Researcher: The target is a bacterial transcriptional regulator, an HTH-type FeoC domain-containing protein: MILTDIQVYLEKCGKISLAELALHFQMDANAMRPLLKRLIHKGRIRLMTGEKCTNCCNCASEMIEFYEWVGLSHS

The starting antibody Fv, with heavy (HC) and light (LC) chains each numbered sequentially, is: VH: EVQLVESGGGLVQPGGSLRLSCAASGFTFSYYIMNWVRQAPGKGLEWVSWISRDSSSIYYADSVKGRFTISRDNAKNSLSLQMNSLRDEDTAVYYCARQAPLPNTAAMDVWGQGTTVTVSS VL: DIQMTQSPSSVSASVGDRVTITCRASQGINKDVAWYQQKPGKAPKFLIYAASNLASGVPSRFSGSGSGTDFTLTISSLQPEDFATYYCLQDYEPTETFGGGTKVEIK

Predicted starting complex, target first:
Amino acid sequence: MILTDIQVYLEKCGKISLAELALHFQMDANAMRPLLKRLIHKGRIRLMTGEKCTNCCNCASEMIEFYEWVGLSHS
Amino acid sequence: EVQLVESGGGLVQPGGSLRLSCAASGFTFSYYIMNWVRQAPGKGLEWVSWISRDSSSIYYADSVKGRFTISRDNAKNSLSLQMNSLRDEDTAVYYCARQAPLPNTAAMDVWGQGTTVTVSS
Amino acid sequence: DIQMTQSPSSVSASVGDRVTITCRASQGINKDVAWYQQKPGKAPKFLIYAASNLASGVPSRFSGSGSGTDFTLTISSLQPEDFATYYCLQDYEPTETFGGGTKVEIK
Repeated sequence: MILTDIQVYLEKCGKISLAELALHFQMDANAMRPLLKRLIHKGRIRLMTGEKCTNCCNCASEMIEFYEWVGLSHS
Repeated sequence: EVQLVESGGGLVQPGGSLRLSCAASGFTFSYYIMNWVRQAPGKGLEWVSWISRDSSSIYYADSVKGRFTISRDNAKNSLSLQMNSLRDEDTAVYYCARQAPLPNTAAMDVWGQGTTVTVSS
Repeated sequence: DIQMTQSPSSVSASVGDRVTITCRASQGINKDVAWYQQKPGKAPKFLIYAASNLASGVPSRFSGSGSGTDFTLTISSLQPEDFATYYCLQDYEPTETFGGGTKVEIK
């Protein structure tokens, strides 16, 4: 299941950008957002908007969407 | 004992505003997604809003979007609902509810007793 | 928006009866259904999550099943404390939706 595969990959990575997720799964970024929102809703991951790309080649003001694994560690 | 206690309900005229609060105790509040759910007199349950642990993700029912604002203060173990532009159909008991720490669900396991909001002309 | 259509709206039953309540989703939602019990004047009580898992402390006479669009809550042998209104909830999408409720009444 694609949602399970995304969850497993996020758990492994800890923190990953939407762009990198889209490349890994060979999916359009806009198609991934609904799936990631379901994982946020279940409390598995969190969205970290506003993170800037550090050490990127002059990313223009990039408000990079990052997702961080949070799991059930507090349950 | 895990507890949620709502407050701030009352009588308000249409177009008015009201702020609800929910005090949490007996658990680590900052670890949980929190919800508001309402129930109009003699009617069913209606989910209103939820907020993520750090407030980075917030969702609203279409019926309240643009008028209601959910917020939390993790230092004070409190959840809030600011309700603006109130309408007759917002009359309900408002419940604060904690998302269950269980796999594959966003269901709510702990509920408060509710606070009553009456919007009447 | 995912609509949850609950049926029947009410059922009259006797103690010891088997009661079955259904919810139908307007689209496939995998097993992303929870069930709640509510008595008058009280907050809802969490019964079942992910279609079929009993919440802590829920008696084994309660069971849930279903996947996709059709879901059921079953009370195998109705007890006096089970007379209440029951709600399903979809938690498939971030915008959650309750069913309309099913009132279980004494015959």

Modeller: All structures and effects on binding here are computed rather than measured.

Researcher: What does the first step, HC Asn104Arg/LC Tyr92Gly, do?

Modeller: Predicted binding is greatly reduced. LC Tyr92 packs against target Arg38 and hydrogen-bonds to it, while HC Asn104 grazes target Lys42 and Arg44. The variant has no reliable pose, but losing the ring or adding positive charge near basic residues could each hurt.

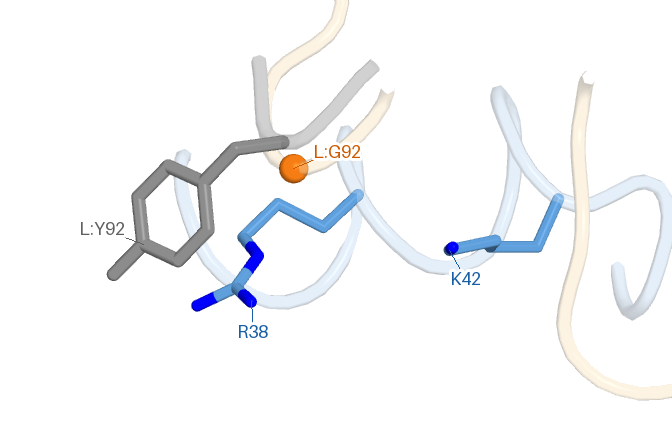
LC Tyr92Gly near target Arg38 and Lys42, with the old side chain gray, the new residue orange and the target blue. Throughout, dashed lines are the polar contacts of just the one model drawn; the text counts only contacts that most of the models share.

Researcher: And HC Pro101Leu/Asn104Glu/Ala106Ser?

Modeller: The calculation strongly disfavors it. In the parent sequence, HC Pro101 rests against target Ser75 and HC Ala106 against target His41. Glutamate might seem suited to the basic residues near HC 104, but the variant cannot be placed confidently, and the cause stays unresolved.

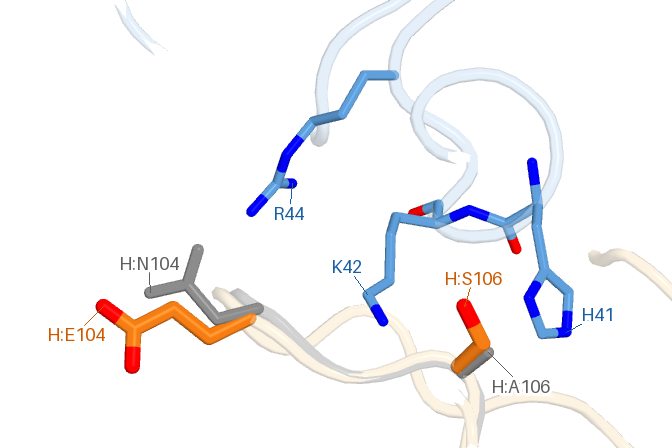
HC Asn104Glu/Ala106Ser overlaid on the parent pose, near target His41, Lys42 and Arg44.

Researcher: What about LC Glu93Ser alone?

Modeller: Predicted binding is reduced. LC Glu93 makes a backbone hydrogen bond to target His41, which serine could in principle keep, although its pose is uncertain. I infer that negative charge helps beside this basic surface.

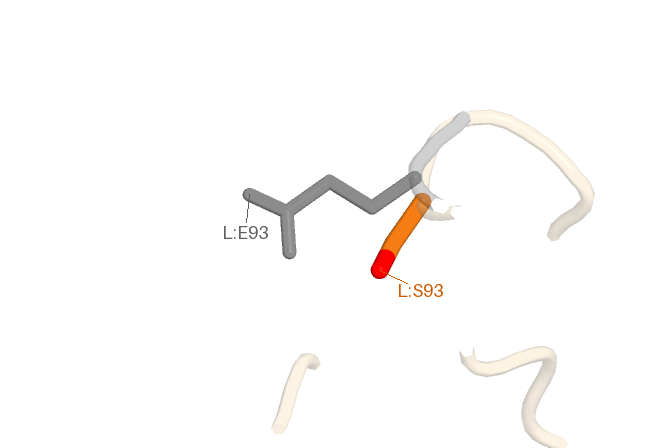
A close-up of LC Glu93Ser.

Researcher: How does HC Leu102Ile/LC Asn30Gln/LC Glu93Phe fare?

Modeller: It is disfavored by the calculation. HC Leu102 only brushes target Arg44 and Leu72, as LC Asn30 does target Arg38. The new contacts are uncertain. Removing the LC 93 acid may again contribute, but the mutations cannot be separated.

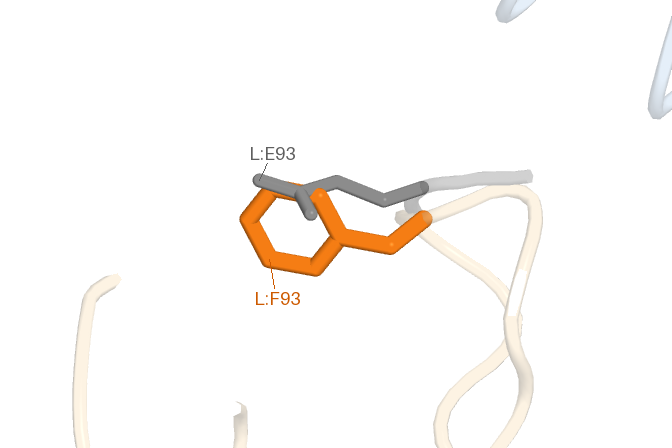
A close-up of LC Glu93Phe.

Researcher: And HC Tyr31His/Arg53Tyr?

Modeller: This pair reduces predicted binding. HC Tyr31 lies against target His74, and HC Arg53 just reaches target Val70. With no dependable structure for the variant, those contacts do not explain the loss.

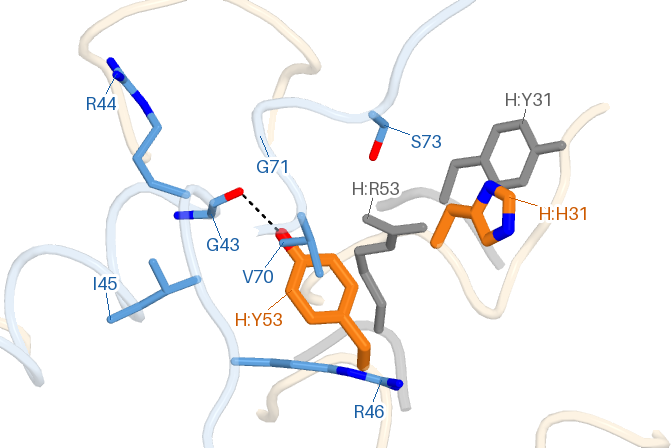
HC Tyr31His/Arg53Tyr with target residues including Gly43, Arg46, Val70 and Ser73.

Researcher: What happens with HC Tyr31Phe/HC Asn104Phe/LC Pro94Leu?

Modeller: Predicted binding is sharply reduced. LC Pro94 sits against Lys37 and His41 on the target helix, and leucine could disturb that fit by freeing the loop's backbone. No clear pose emerges, though, and either new HC phenylalanine could also be responsible.

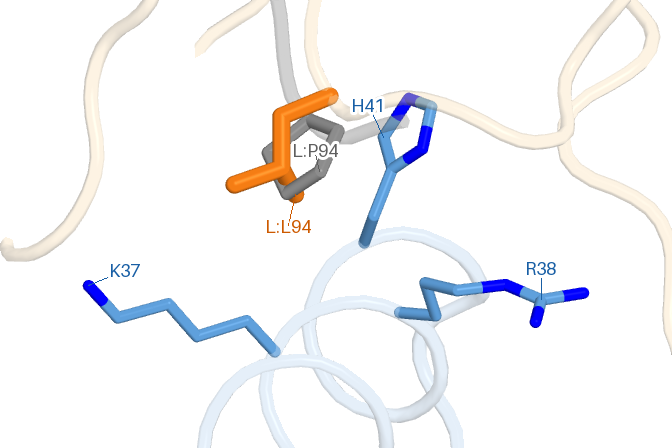
LC Pro94Leu beside target Lys37, Arg38 and His41.

Researcher: What about HC Tyr59Phe/Pro101Gln?

Modeller: Predicted binding is improved, and this becomes the parent sequence. HC Phe59 keeps tyrosine's packing against target Lys37, suggesting that the hydroxyl is dispensable. HC Gln101 trades proline's packing on target Ser75 for light contact along target Leu72 to Ser75. Neither mutation can take the credit alone.

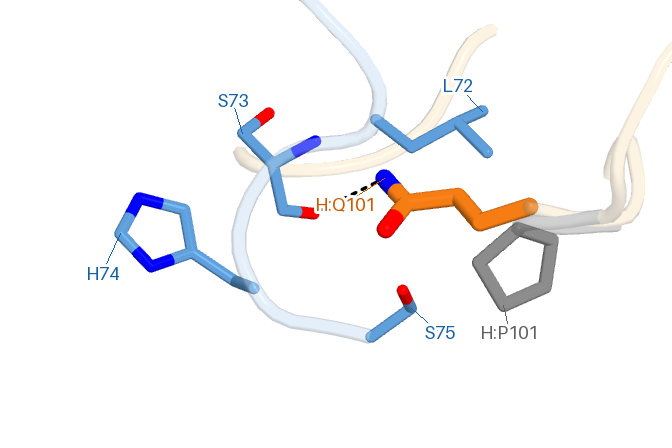
HC Pro101Gln alongside target Leu72, Ser73, His74 and Ser75.

Researcher: What does LC Asp32Tyr do?

Modeller: It is strongly disfavored by the calculation. LC Asp32 forms a salt bridge with target Lys42, and the variant has no trustworthy pose. A bulky neutral ring cannot supply that charge pairing, which probably accounts for the loss.

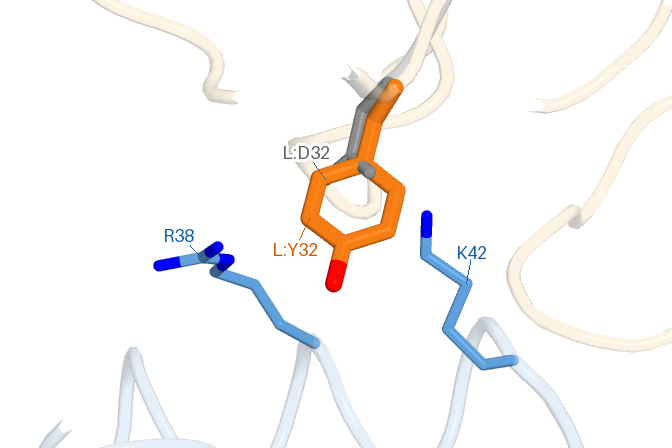
LC Asp32Tyr overlaid on the parent pose, near target Arg38 and Lys42.

Researcher: And HC Tyr31Asn/LC Asn30Ser/LC Lys31Ser?

Modeller: The calculation favors it, so all three enter the parent sequence. HC 31 gives up its packing against target His74, LC 30 loses a glancing contact with target Arg38, and LC 31 has no persistent contact before or after. The contacts do not explain the gain. Removing a lysine might ease repulsion from the basic site, but that change is not isolated.

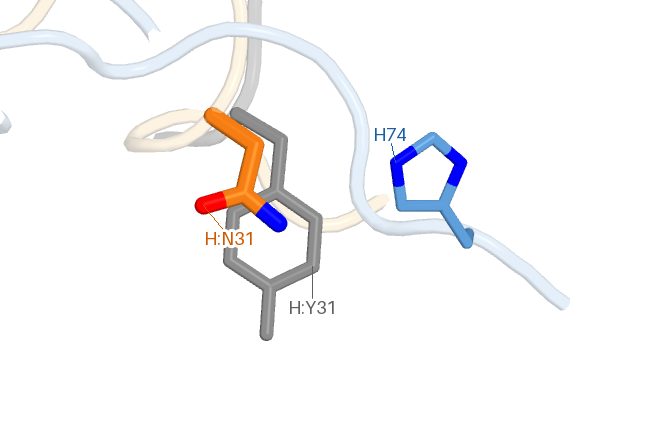
HC Tyr31Asn with target His74.

Researcher: How about LC Glu93Asp?

Modeller: Predicted binding is essentially unchanged, so glutamate stays. In this parent sequence it skims target Arg38 and His41, whereas aspartate skims only His41. Given the serine and phenylalanine variants, charge appears to matter more than reach here.

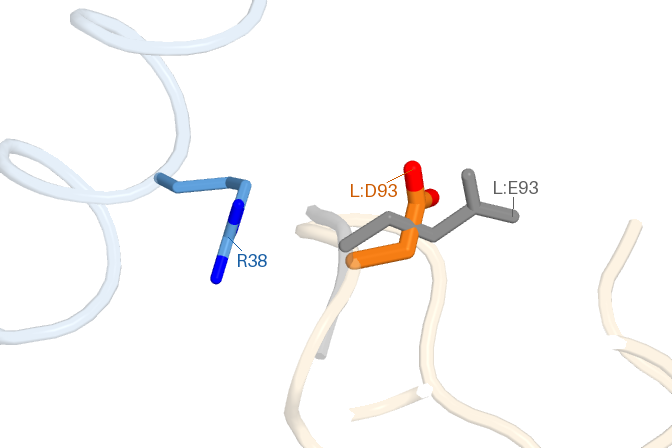
LC Glu93Asp near target Arg38.

Researcher: What comes of HC Trp50Tyr/LC Asp32Ile/LC Asp91Glu?

Modeller: A large reduction in predicted binding. HC Trp50 covers target Ile40 and His41, and both LC aspartates form salt bridges with target Lys42. The variant's placement is uncertain, but shrinking the ring, removing one acid and lengthening the other could each weaken the modelled hold on the helix.

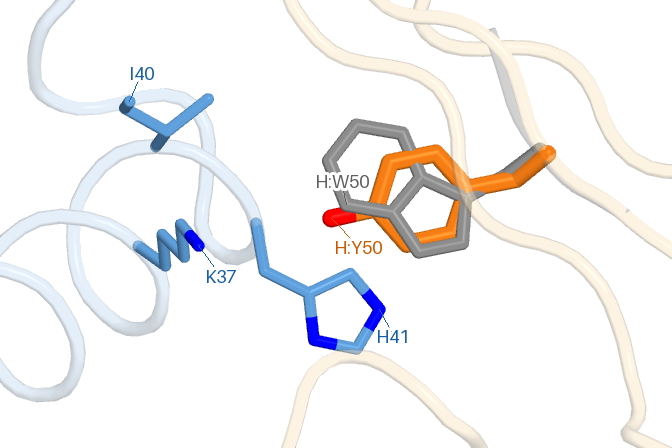
HC Trp50Tyr overlaid on the parent pose, beside target Lys37, Ile40 and His41.

Researcher: And HC Ser57Phe?

Modeller: The calculation disfavors it heavily. Serine hardly reaches target Ile40 and Leu47, while phenylalanine packs against both and against target Lys37. However, HC Phe59 loses its own packing on that lysine. The new ring seems to compete with its neighbor, so added contact need not be a net gain.

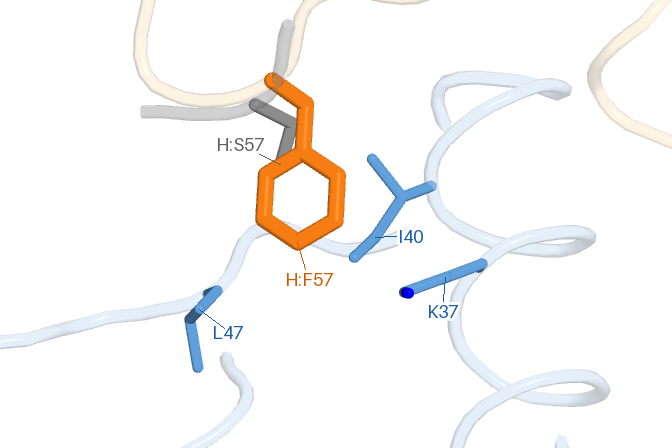
HC Ser57Phe among target Lys37, Ile40 and Leu47.

Researcher: What about HC Ile33Val/HC Ser56Tyr/LC Pro94Tyr?

Modeller: Predicted binding is much reduced. HC Ile33 and Ser56 touch the target only lightly, whereas LC Pro94 fits against target Lys37 and His41. No reliable pose shows the replacements. Both variants lacking this proline fare badly, but both carry other mutations, so its importance remains an inference.

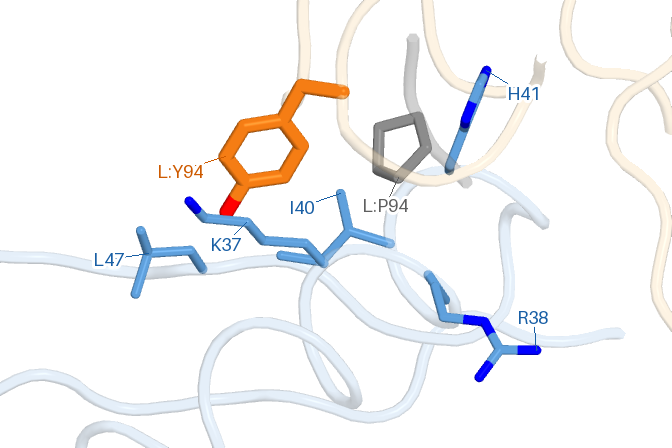
LC Pro94Tyr with target residues including Lys37, Arg38 and His41.

Researcher: How does HC Arg53Lys/HC Asp54Tyr/LC Asp32Asn compare?

Modeller: It is strongly disfavored by the calculation. In the parent sequence, HC Arg53 hydrogen-bonds to the backbone of target Gly43, HC Asp54 pairs with target Arg46, and LC Asp32 with target Lys42. The new arrangement is unclear, but neutralizing both acids is a plausible cause.

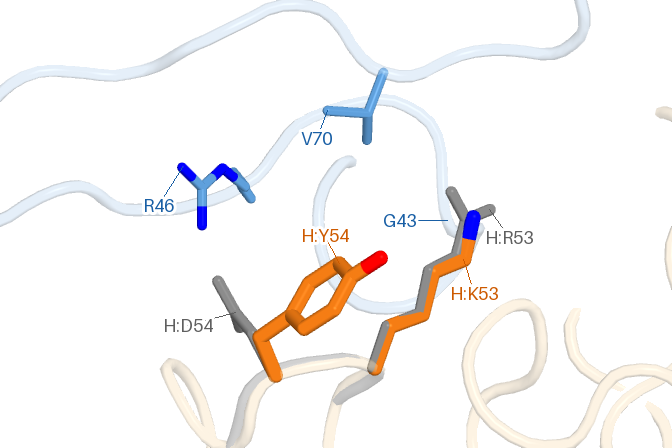
HC Arg53Lys/Asp54Tyr overlaid on the parent pose, near target Gly43, Arg46 and Val70.

Researcher: And LC Ser30Asn/Glu96Lys?

Modeller: This greatly reduces predicted binding. LC Lys96 still packs against target His41 but loses glutamate's hydrogen bond to it. LC Asn30 brushes target Arg38, and LC Asp91 gains a backbone hydrogen bond to target His41. I suspect the charge reversal, although it is not tested alone.

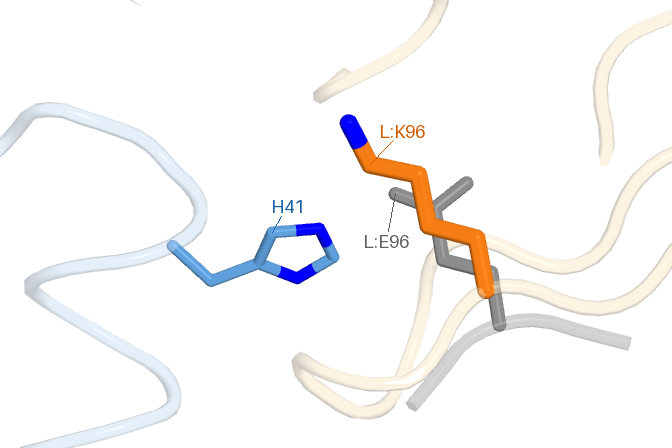
LC Glu96Lys beside target His41.

Researcher: What does HC Ser57Met/LC Glu96Thr do?

Modeller: Predicted binding is reduced. HC Met57 packs against target Ile40 and Leu47 more fully than serine, and HC Leu102 gains a backbone hydrogen bond to target Arg44. But LC Thr96 scarcely reaches target His41, giving up glutamate's hydrogen bond and packing. That loss, or bulk at HC 57, may outweigh the additions.

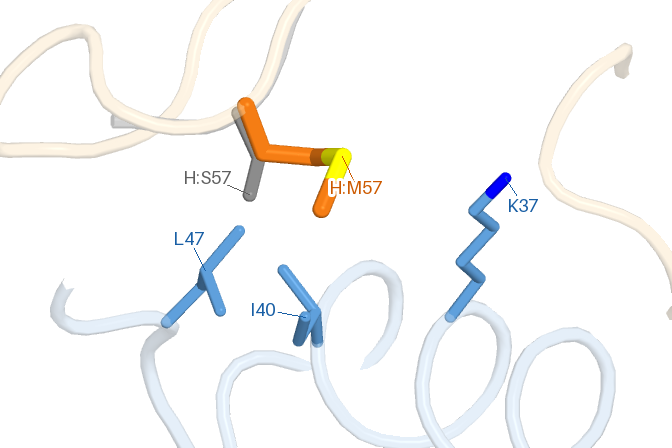
HC Ser57Met with target Lys37, Ile40 and Leu47.

Researcher: How about HC Phe59Glu/LC Tyr92Arg?

Modeller: Predicted binding is about unchanged, and the parent sequence stays. HC Glu59 keeps the packing against target Lys37 and adds a salt bridge, while HC Trp50, Ser56 and Ser57 gain packing nearby. LC Arg92 replaces tyrosine's hydrogen bonds and packing with a positive charge close to target Arg38. A gain and a loss may be cancelling.

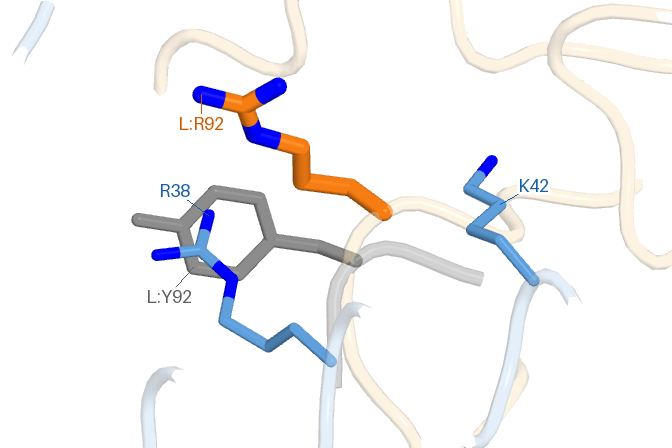
LC Tyr92Arg near target Arg38 and Lys42.

Researcher: And HC Ile33Ala?

Modeller: It is favored by the calculation and joins the parent sequence. Isoleucine grazes target Ile40, His41 and Gly43, while alanine makes no lasting contact. Trimming the branched side chain may let its neighbors settle against the helix, though the contacts alone do not establish that.

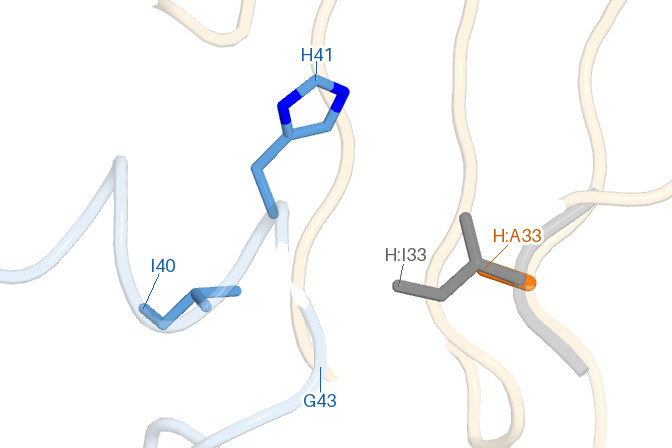
HC Ile33Ala near target Ile40, His41 and Gly43.

Researcher: Which design comes out best overall?

Modeller: The one carrying HC Tyr31Asn/Ile33Ala/Tyr59Phe/Pro101Gln and LC Asn30Ser/Lys31Ser: VH: EVQLVESGGGLVQPGGSLRLSCAASGFTFSNYAMNWVRQAPGKGLEWVSWISRDSSSIFYADSVKGRFTISRDNAKNSLSLQMNSLRDEDTAVYYCARQAQLPNTAAMDVWGQGTTVTVSS VL: DIQMTQSPSSVSASVGDRVTITCRASQGISSDVAWYQQKPGKAPKFLIYAASNLASGVPSRFSGSGSGTDFTLTISSLQPEDFATYYCLQDYEPTETFGGGTKVEIK

Its predicted binding is greatly improved over the start, with moderate confidence in the modelled interface.

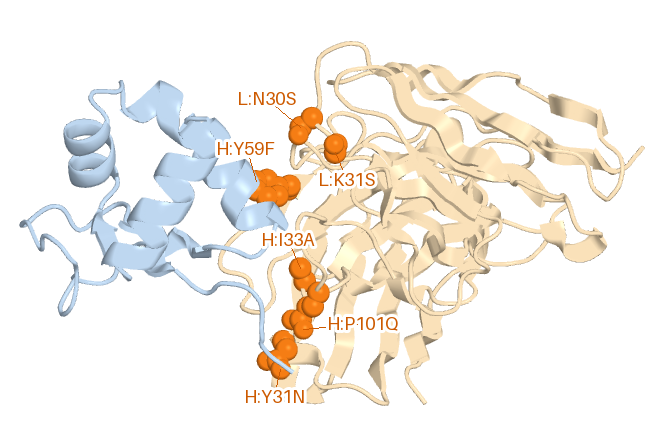
The final complex, with the target pale blue, the binder pale orange and side chains that differ from the start as orange spheres.

Researcher: So what does this target want from a binder?

Modeller: The predictions favor acids facing its basic residues and rings against its helix. HC Asp54 pairs with target Arg46, while target Lys42 takes a salt bridge from LC Asp32 and a backbone hydrogen bond from LC Asp91. Either acid suits LC 93. Target His41 is surrounded by packing from HC Trp50, HC Ala106 and LC Pro94, with hydrogen bonds from LC Glu96 and, to its backbone, HC Gln99. LC Tyr92 engages target Arg38, and HC Phe59 lies against target Lys37, where glutamate may also serve.

At the edges, the calculation prefers small residues: alanine at HC 33 and serine at HC 57. It disfavors variants that put bulk at HC 57, replace LC Pro94, or strip the acids from LC 32, LC 93, LC 96 or HC 54. That evidence is clearest for HC 57, LC 32 and LC 93, where single mutations isolate the effect.